A minibinder against an avian encephalomyelitis virus helicase domain

The binder covers a surface where helices, strands and loops of the target meet, with hydrophobic side chains lying among lysines and exposed backbone. The target is the SF3 helicase domain of the avian encephalomyelitis virus genome polyprotein. Structures and binding outcomes here are computed predictions, not measurements.

Target sequence: LNKLGRLDKPNAPILVRAEPTVLYLYGNRGGGKSLASMAIAVKLCKELGISHVEGIYTKPIMSDFWDGYAGQPVVIMDDLGQSTSDEDWTNFCQLVSSCPLRLNMANLEKKGTQFNSPFIIASSNLSHPCPKTVYCTDAIARRLHIKVKVSPKEEFSTHAMLD

Starting binder sequence: PSAMERLLRAYAKLLELAFIVMQRMSDPDDREALEQFKRDARAHFARAFSNPELQAYMTEEERKFFAEVDEYARRQ

Predicted complex (target, then binder):
Amino acid sequence: LNKLGRLDKPNAPILVRAEPTVLYLYGNRGGGKSLASMAIAVKLCKELGISHVEGIYTKPIMSDFWDGYAGQPVVIMDDLGQSTSDEDWTNFCQLVSSCPLRLNMANLEKKGTQFNSPFIIASSNLSHPCPKTVYCTDAIARRLHIKVKVSPKEEFSTHAMLD
Amino acid sequence: PSAMERLLRAYAKLLELAFIVMQRMSDPDDREALEQFKRDARAHFARAFSNPELQAYMTEEERKFFAEVDEYARRQ
């Protein structure tokens, strides 16, 4: 099965979701990862024909809840792996899959919301995220589809970086 | 443009933007990071070219871009 899944059937009911494509920005703090993530997300929304206000969901780091998620095509997950637990990476692996996934929602009217976004832009300080168990190394690595190391050299703007 | 065409263009745009970030925001002397990006780009290119449905929706410009990235990744 390819990771693009059912790109040619965007309007069909989805019994098995397409695995999202992951851009992983890593490197030391102050390198501009968050600015680059948002700039890329805005440009992806333009290609998809949706306003960036409606097309981007930024997952709160400190919450297990996905309230506010409404099928936005681009999901930003900043600062993965900042806790001492492996929970961030376990959740990440569940998202980067083709299996149906219901999201944890605090609002009762939103319970049952399924994750179905084609793009994740993730960032971390970790070059080789390897939670304390050996079993997680390959599972995470194969899900980091496009990896770019960012260095803290100069400030970038959406304008200057993306033309 | 159809929804499928828009999705394919976003997929191609993602790789283009990743390449731009690599060129502008990465240490050019970090050979390990560069080689990892080249491997990722080749895997991304191979997956797109092995999928006939994606190939049917690719524009000539997108095909040229993927080919340029694949060639860049092979230069070692």

The binder has 76 residues. Its first helix lies along target L48, F119, L44 and I40, and the following loop and second helix run beside target H145 through S151. Its third helix makes no steady contact. Each variant is compared with the parent, the best design so far, and its substitutions carry forward only if it becomes the new parent.

For the A10→Y/E53→V variant, which way does binding to the target move?

Prediction: Downward; binding deteriorates. Binder A10 sits against target L48 and F119. Tyrosine keeps these and reaches target E47, but binder L7 loses target P118 and F119, and binder R6 loses target L48. The ring may crowd the start of the first helix, although the third-helix change at 53, away from the target, could also contribute.

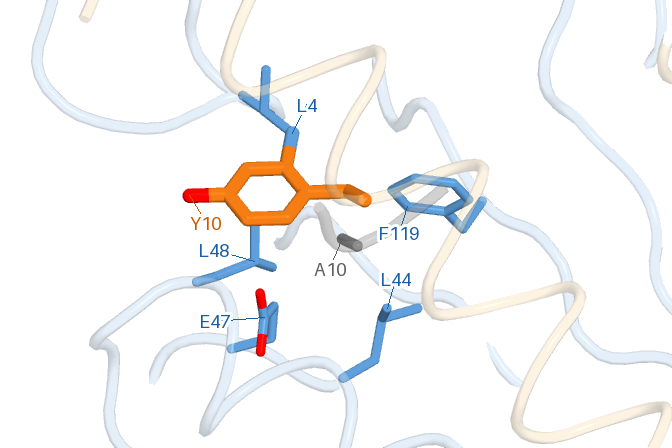
A10→Y beside target E47, L48 and F119, with the old side chain gray, the new one orange and target residues blue. Dashes in these pictures mark polar contacts in a single prediction; the text follows the consensus of the predictions, so the two can differ.

Does D27→S/D40→E strengthen or weaken the complex?

Prediction: It weakens it greatly. In the loop, binder D27 makes a backbone hydrogen bond to target S151, which serine only grazes. In the second helix, binder D40 rests on target H145 and I146, hydrogen bonds to the backbone of target K147 and forms a salt bridge with its side chain. The longer glutamate merely leans on that lysine. Either loss could matter.

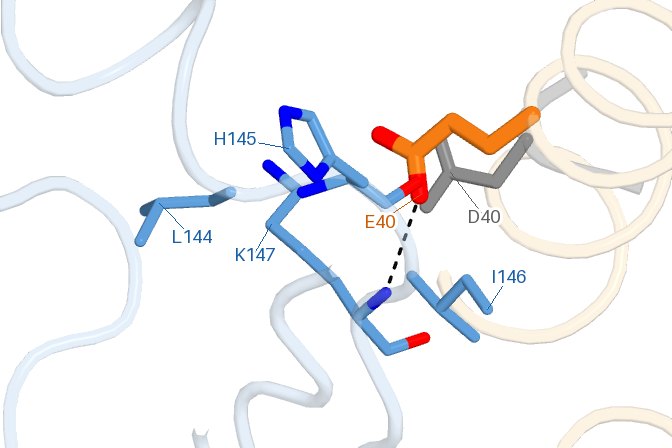
D40→E beside target H145, I146 and K147.

How would R24→Y/S26→E change the binder's engagement with the target?

Prediction: It weakens engagement severely. In the parent, binder R24 and S26 hydrogen bond to the backbone of target A160 and K149, respectively. The variant cannot be placed reliably on the target, so its contacts offer no explanation.

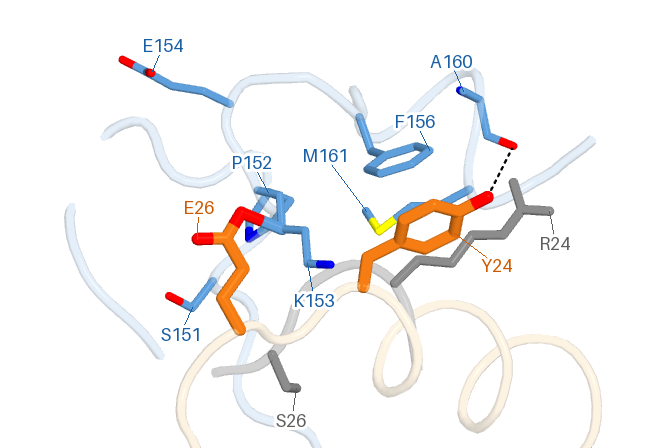
R24→Y/S26→E near target S151, F156, A160 and M161.

In which direction does I20→A/M25→V shift binding?

Prediction: Sharply downward. Binder M25 ends the first helix, nestling against target G32, A36, V150 and F156 while its backbone bonds to that of target S151. Valine gives all this up and just brushes target E154, perhaps because it is too short for the site. Binder position 20 goes from skimming target M161 to resting on it, and its share in the result is unknown.

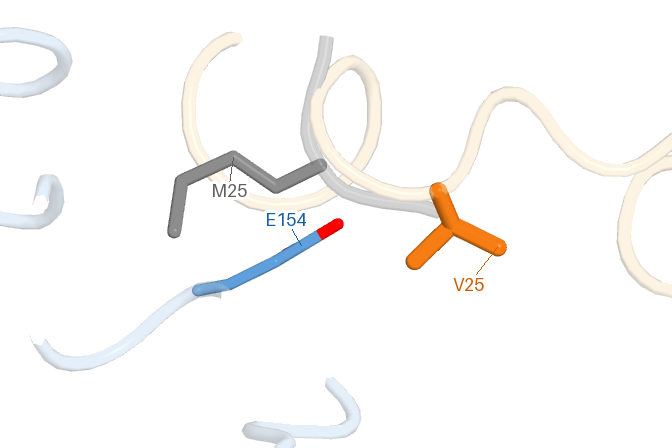
M25→V near target E154, with the old binder laid onto the new pose.

Is the complex stronger or weaker with Y11→N/T59→S?

Prediction: Stronger, and this variant becomes the parent. Binder Y11 lies against target T21 and F119. Asparagine keeps the F119 contact and hydrogen bonds to T21, a natural pairing of amide and hydroxyl. Binder L14 and L15 also reach target I146, suggesting that the smaller residue lets the helix settle differently. Position 59 stays off the interface, but its effect is not separated out.

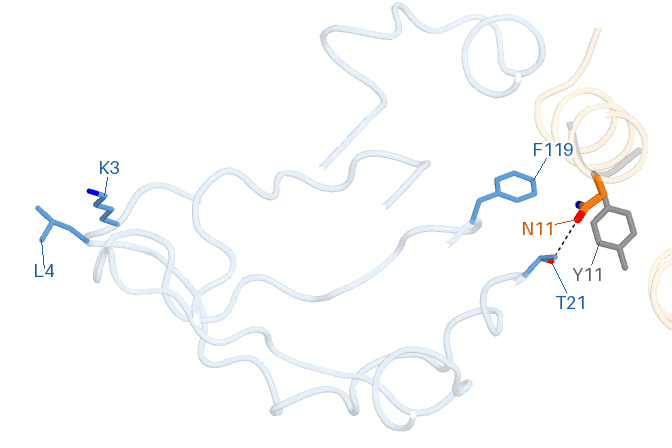
Y11→N beside target T21 and F119.

What would V21→L/E68→G do to engagement?

Prediction: It weakens engagement. Binder V21 touches target I40, whereas leucine reaches target L25, A36 and V148. That hydrophobic packing looks reasonable and does not explain the decline. Binder position 68 has no steady target contact, but glycine there may destabilize the third helix.

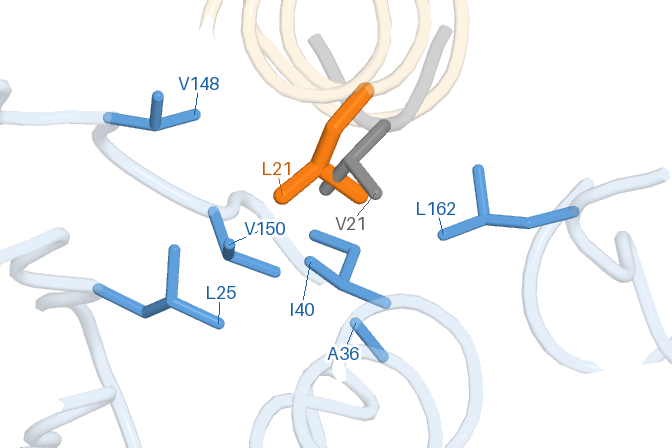
V21→L among target L25, A36, I40 and V148.

For V21→L/L34→F, does binding go up or down?

Prediction: No appreciable change. Binder L21 again trades target I40 for L25, A36 and V148, while position 34 in the second helix stays clear of the target. Leucine therefore seems tolerable at 21, which casts more suspicion on the glycine in the previous variant.

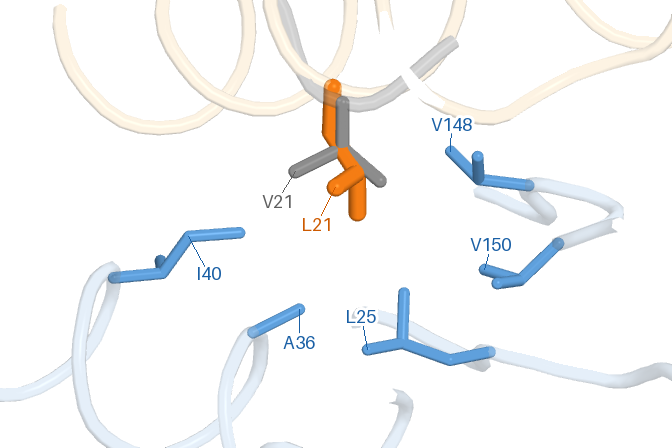
V21→L with target L25, A36, V148 and V150.

Does L15→V/D40→E strengthen or weaken the complex?

Prediction: It weakens it considerably. Binder position 15 still touches target I146, and this time E40 keeps the aspartate's packing, hydrogen bond and salt bridge around target K147. Binder L14 loses target I146, but the contacts hardly account for so large a drop.

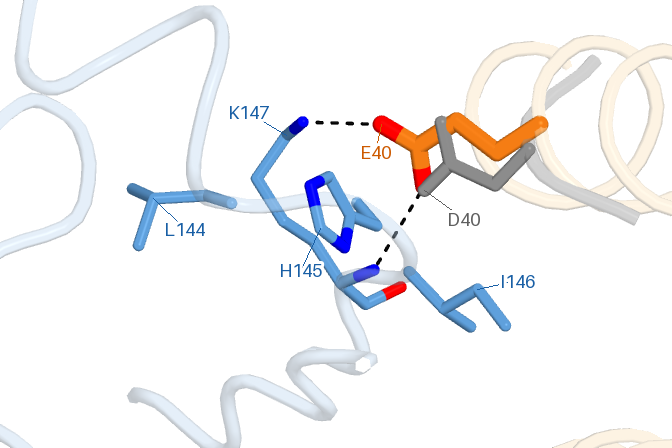
D40→E alongside target L144, H145, I146 and K147.

How would R9→V/K13→A alter engagement?

Prediction: It leaves engagement about the same. Both first-helix positions face target E47, with 9 grazing it and 13 resting on it, before and after. Neither original side chain forms a salt bridge there, which may be why their positive charges seem dispensable.

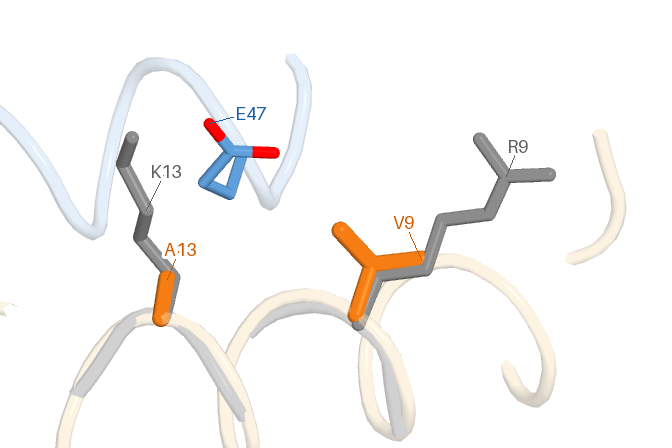
R9→V/K13→A beside target E47.

Which way does binding move with M25→D/D40→E?

Prediction: Steeply downward. Binder D25 touches target V150 and hydrogen bonds to the backbone of target S151, but loses methionine's contacts with target G32 and A36. Binder S26 and D30 both release target K149. Binder E40 stays bonded to target K147 but leaves H145 and I146. A charge probably suits the largely nonpolar site around 25 poorly, though either substitution could be responsible.

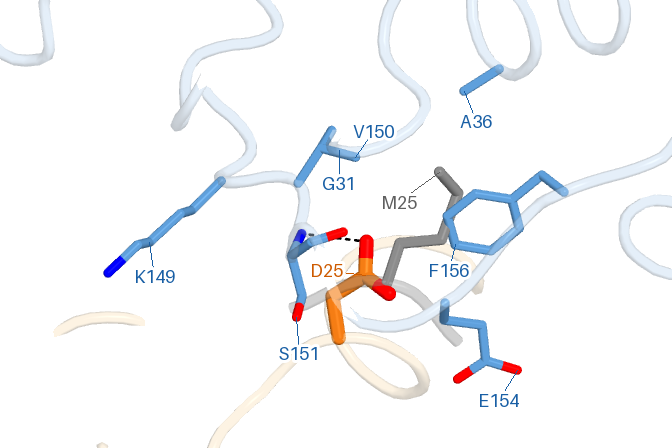
M25→D near target A36, V150, S151 and F156.

Does V21→L/D40→E make the complex stronger or weaker?

Prediction: Much weaker. Binder L21 packs as it did alongside L34→F, where predicted binding held steady, so D40→E is the likelier cause. Glutamate keeps its bonds to target K147 but no longer rests on H145 and I146. Every variant carrying it has fared badly, with or without those bonds, suggesting that its extra methylene fits poorly against this strand.

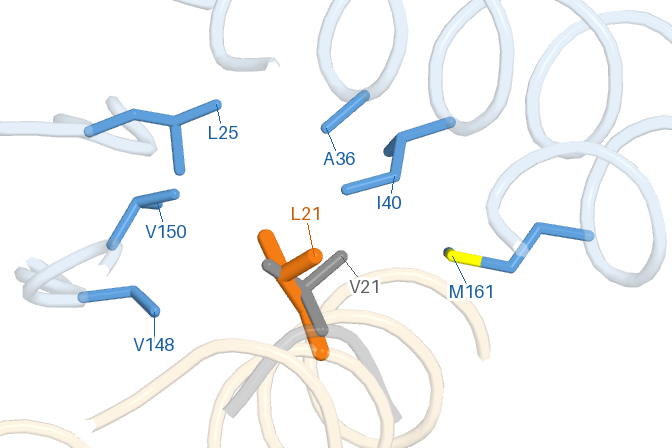
V21→L near target L25, A36, I40 and V148.

What happens to engagement with L14→Y/D40→Y?

Prediction: It weakens drastically. Binder L14 sits amid the hydrophobic target residues L23, L44, F119 and I146, and binder D40 pairs with target K147. No dependable model of the complex emerges for this variant. Crowding at 14 and loss of charge at 40 are plausible causes, but cannot be distinguished.

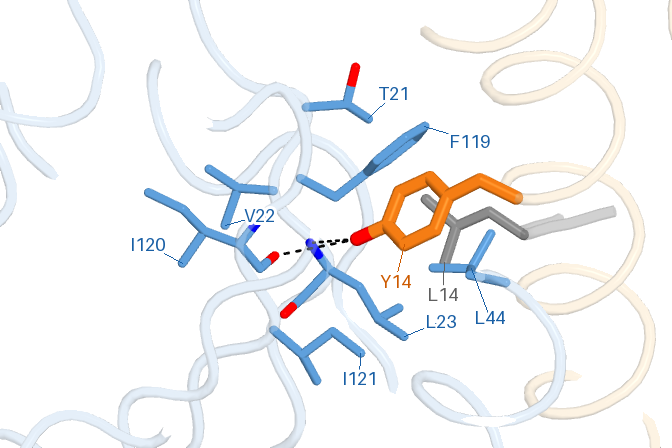
L14→Y near target T21, L23, L44 and F119.

For N51→S/E62→I, in which direction does binding change?

Prediction: Upward; binding improves, and this variant becomes the parent. Binder position 51, in a loop, and 62, in the third helix, have no steady target contact before or after. Binder H44 gains target T21, but it also did so in some variants that fared worse. The contacts leave the gain unexplained; an effect on the binder's own fold is possible.

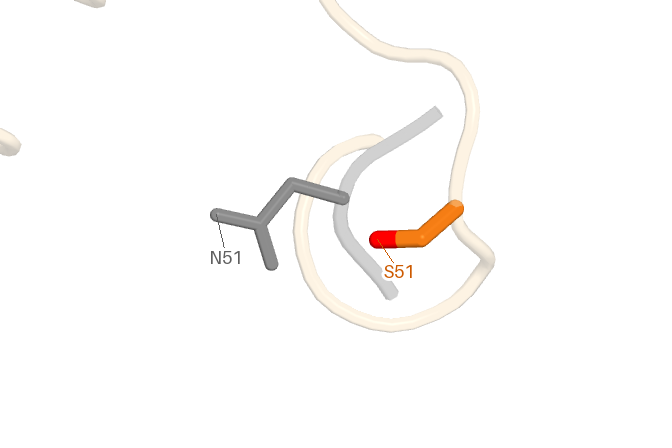
N51→S, with no target residue close enough to be drawn.

Does M25→I/H44→K strengthen or weaken the complex?

Prediction: It weakens it markedly. Binder I25 loses methionine's packing and backbone bond, barely reaching target S151. In the second helix, binder H44 lies on target T21 and I146; lysine keeps T21, exchanges I146 for H145 and forms a salt bridge with target E19. Binder L14 also loses target I146. The new charge pair apparently cannot offset the lost packing.

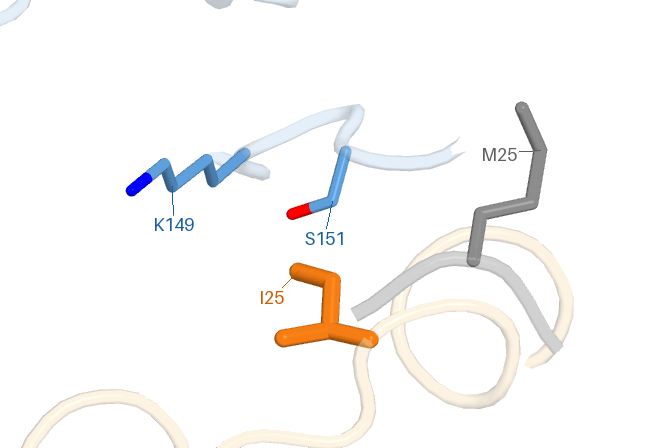
M25→I near target K149 and S151, with the old binder laid onto the new pose.

How would I20→R/R24→N affect engagement?

Prediction: It leaves engagement essentially unchanged. In this parent, binder I20 has no steady contact and R24 only skims target F156 and A160. The new R20 brushes target M161 and L162, and N24 rests on M161. This edge of the interface seems to accept different polar side chains.

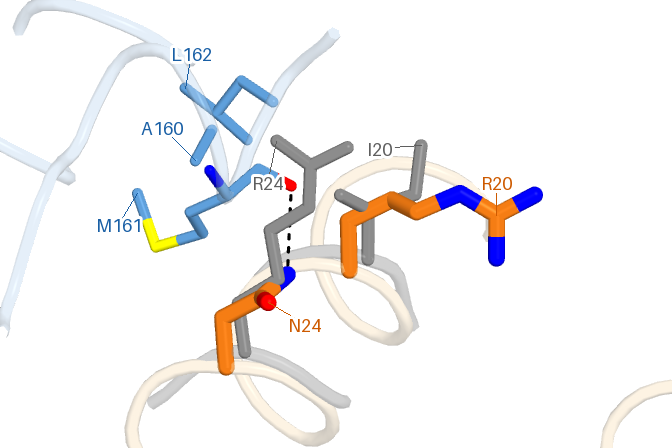
I20→R/R24→N near target A160, M161 and L162.

Does binding rise or fall for V21→M/F37→W?

Prediction: It falls a long way. Binder M21 keeps target I40 and adds L25, V148 and M161. In the second helix, however, binder F37 lies against target I146 and V148, and tryptophan barely meets them. Binder L14 loses target I146 too. The larger ring may not fit, or the two enlarged side chains may compete for room.

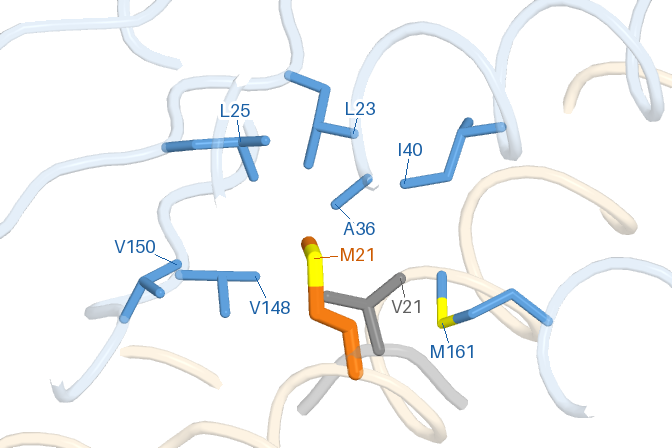
V21→M among target L25, I40, V148 and M161.

Is the complex strengthened or weakened by L17→F/M25→I?

Prediction: Neither, to any clear degree. Phenylalanine keeps the contacts of binder L17 with target I40, K43 and L44, and adds E47. Here binder I25 retains the backbone bond to target S151 and packs against target V150, F156 and M161. Isoleucine can therefore occupy this site, so the earlier drop with M25→I/H44→K may owe more to the lysine or to that combination.

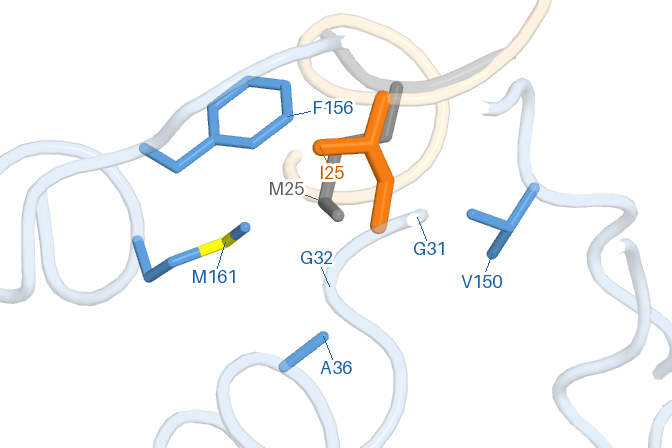
M25→I near target V150, F156 and M161.

What would A18→P/D27→E do to the binder's engagement?

Prediction: It weakens engagement substantially. Proline rests on target L23 and I146, which binder A18 only grazes, but it lacks the backbone NH needed within a helix and may distort this one. Consistent with that, binder N11 loses its hydrogen bond to target T21 and binder L15 loses target I146. Binder E27 also forfeits the backbone bond to target S151, so the blame may be shared.

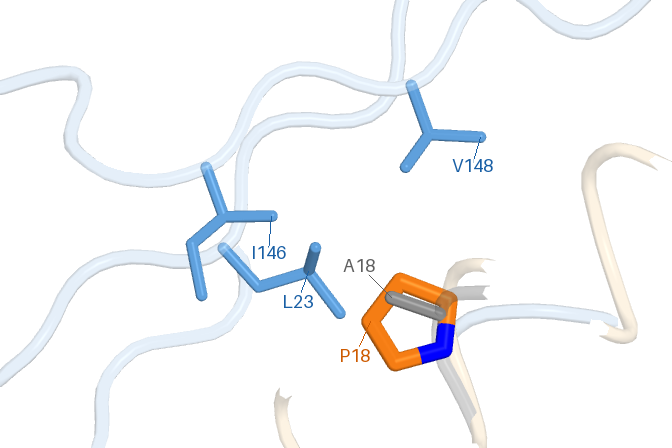
A18→P beside target L23, I146 and V148.

The best design overall carries Y11→N/N51→S/T59→S/E62→I. It is predicted to bind far better than the starting design, and its interface is modeled with confidence.

Final binder sequence: PSAMERLLRANAKLLELAFIVMQRMSDPDDREALEQFKRDARAHFARAFSSPELQAYMSEEIRKFFAEVDEYARRQ

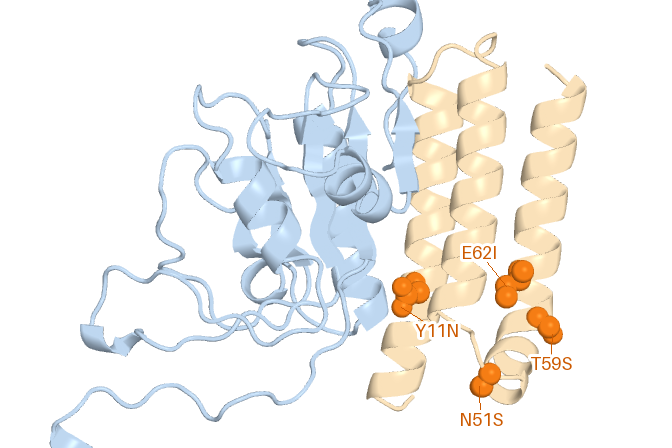
The final complex, with the target pale blue, the binder pale orange and side chains that differ from the start as orange spheres.

Because substitutions came in pairs, the preferences at single positions remain inferences. The predictions favor a first helix with a small residue at binder position 10, asparagine at 11 facing target T21, and leucines at 14 and 15 against the hydrophobic patch around target I146. Position 17 takes leucine or phenylalanine, and 21 valine or leucine. Position 25 suits a hydrophobic side chain, most dependably methionine, that reaches target V150 while its backbone bonds to target S151.

In the loop and second helix, the predictions favor keeping binder S26, D27 and D30 beside target K149 and S151, F37 and H44 against target I146, and aspartate at 40 paired with target K147. Binder positions 9, 13, 20 and 24 look more forgiving. They argue against glutamate at 40 and, less firmly, against bulkier rings at 10, 14 or 37, valine or aspartate at 25, lysine at 44, and proline or glycine within the helices.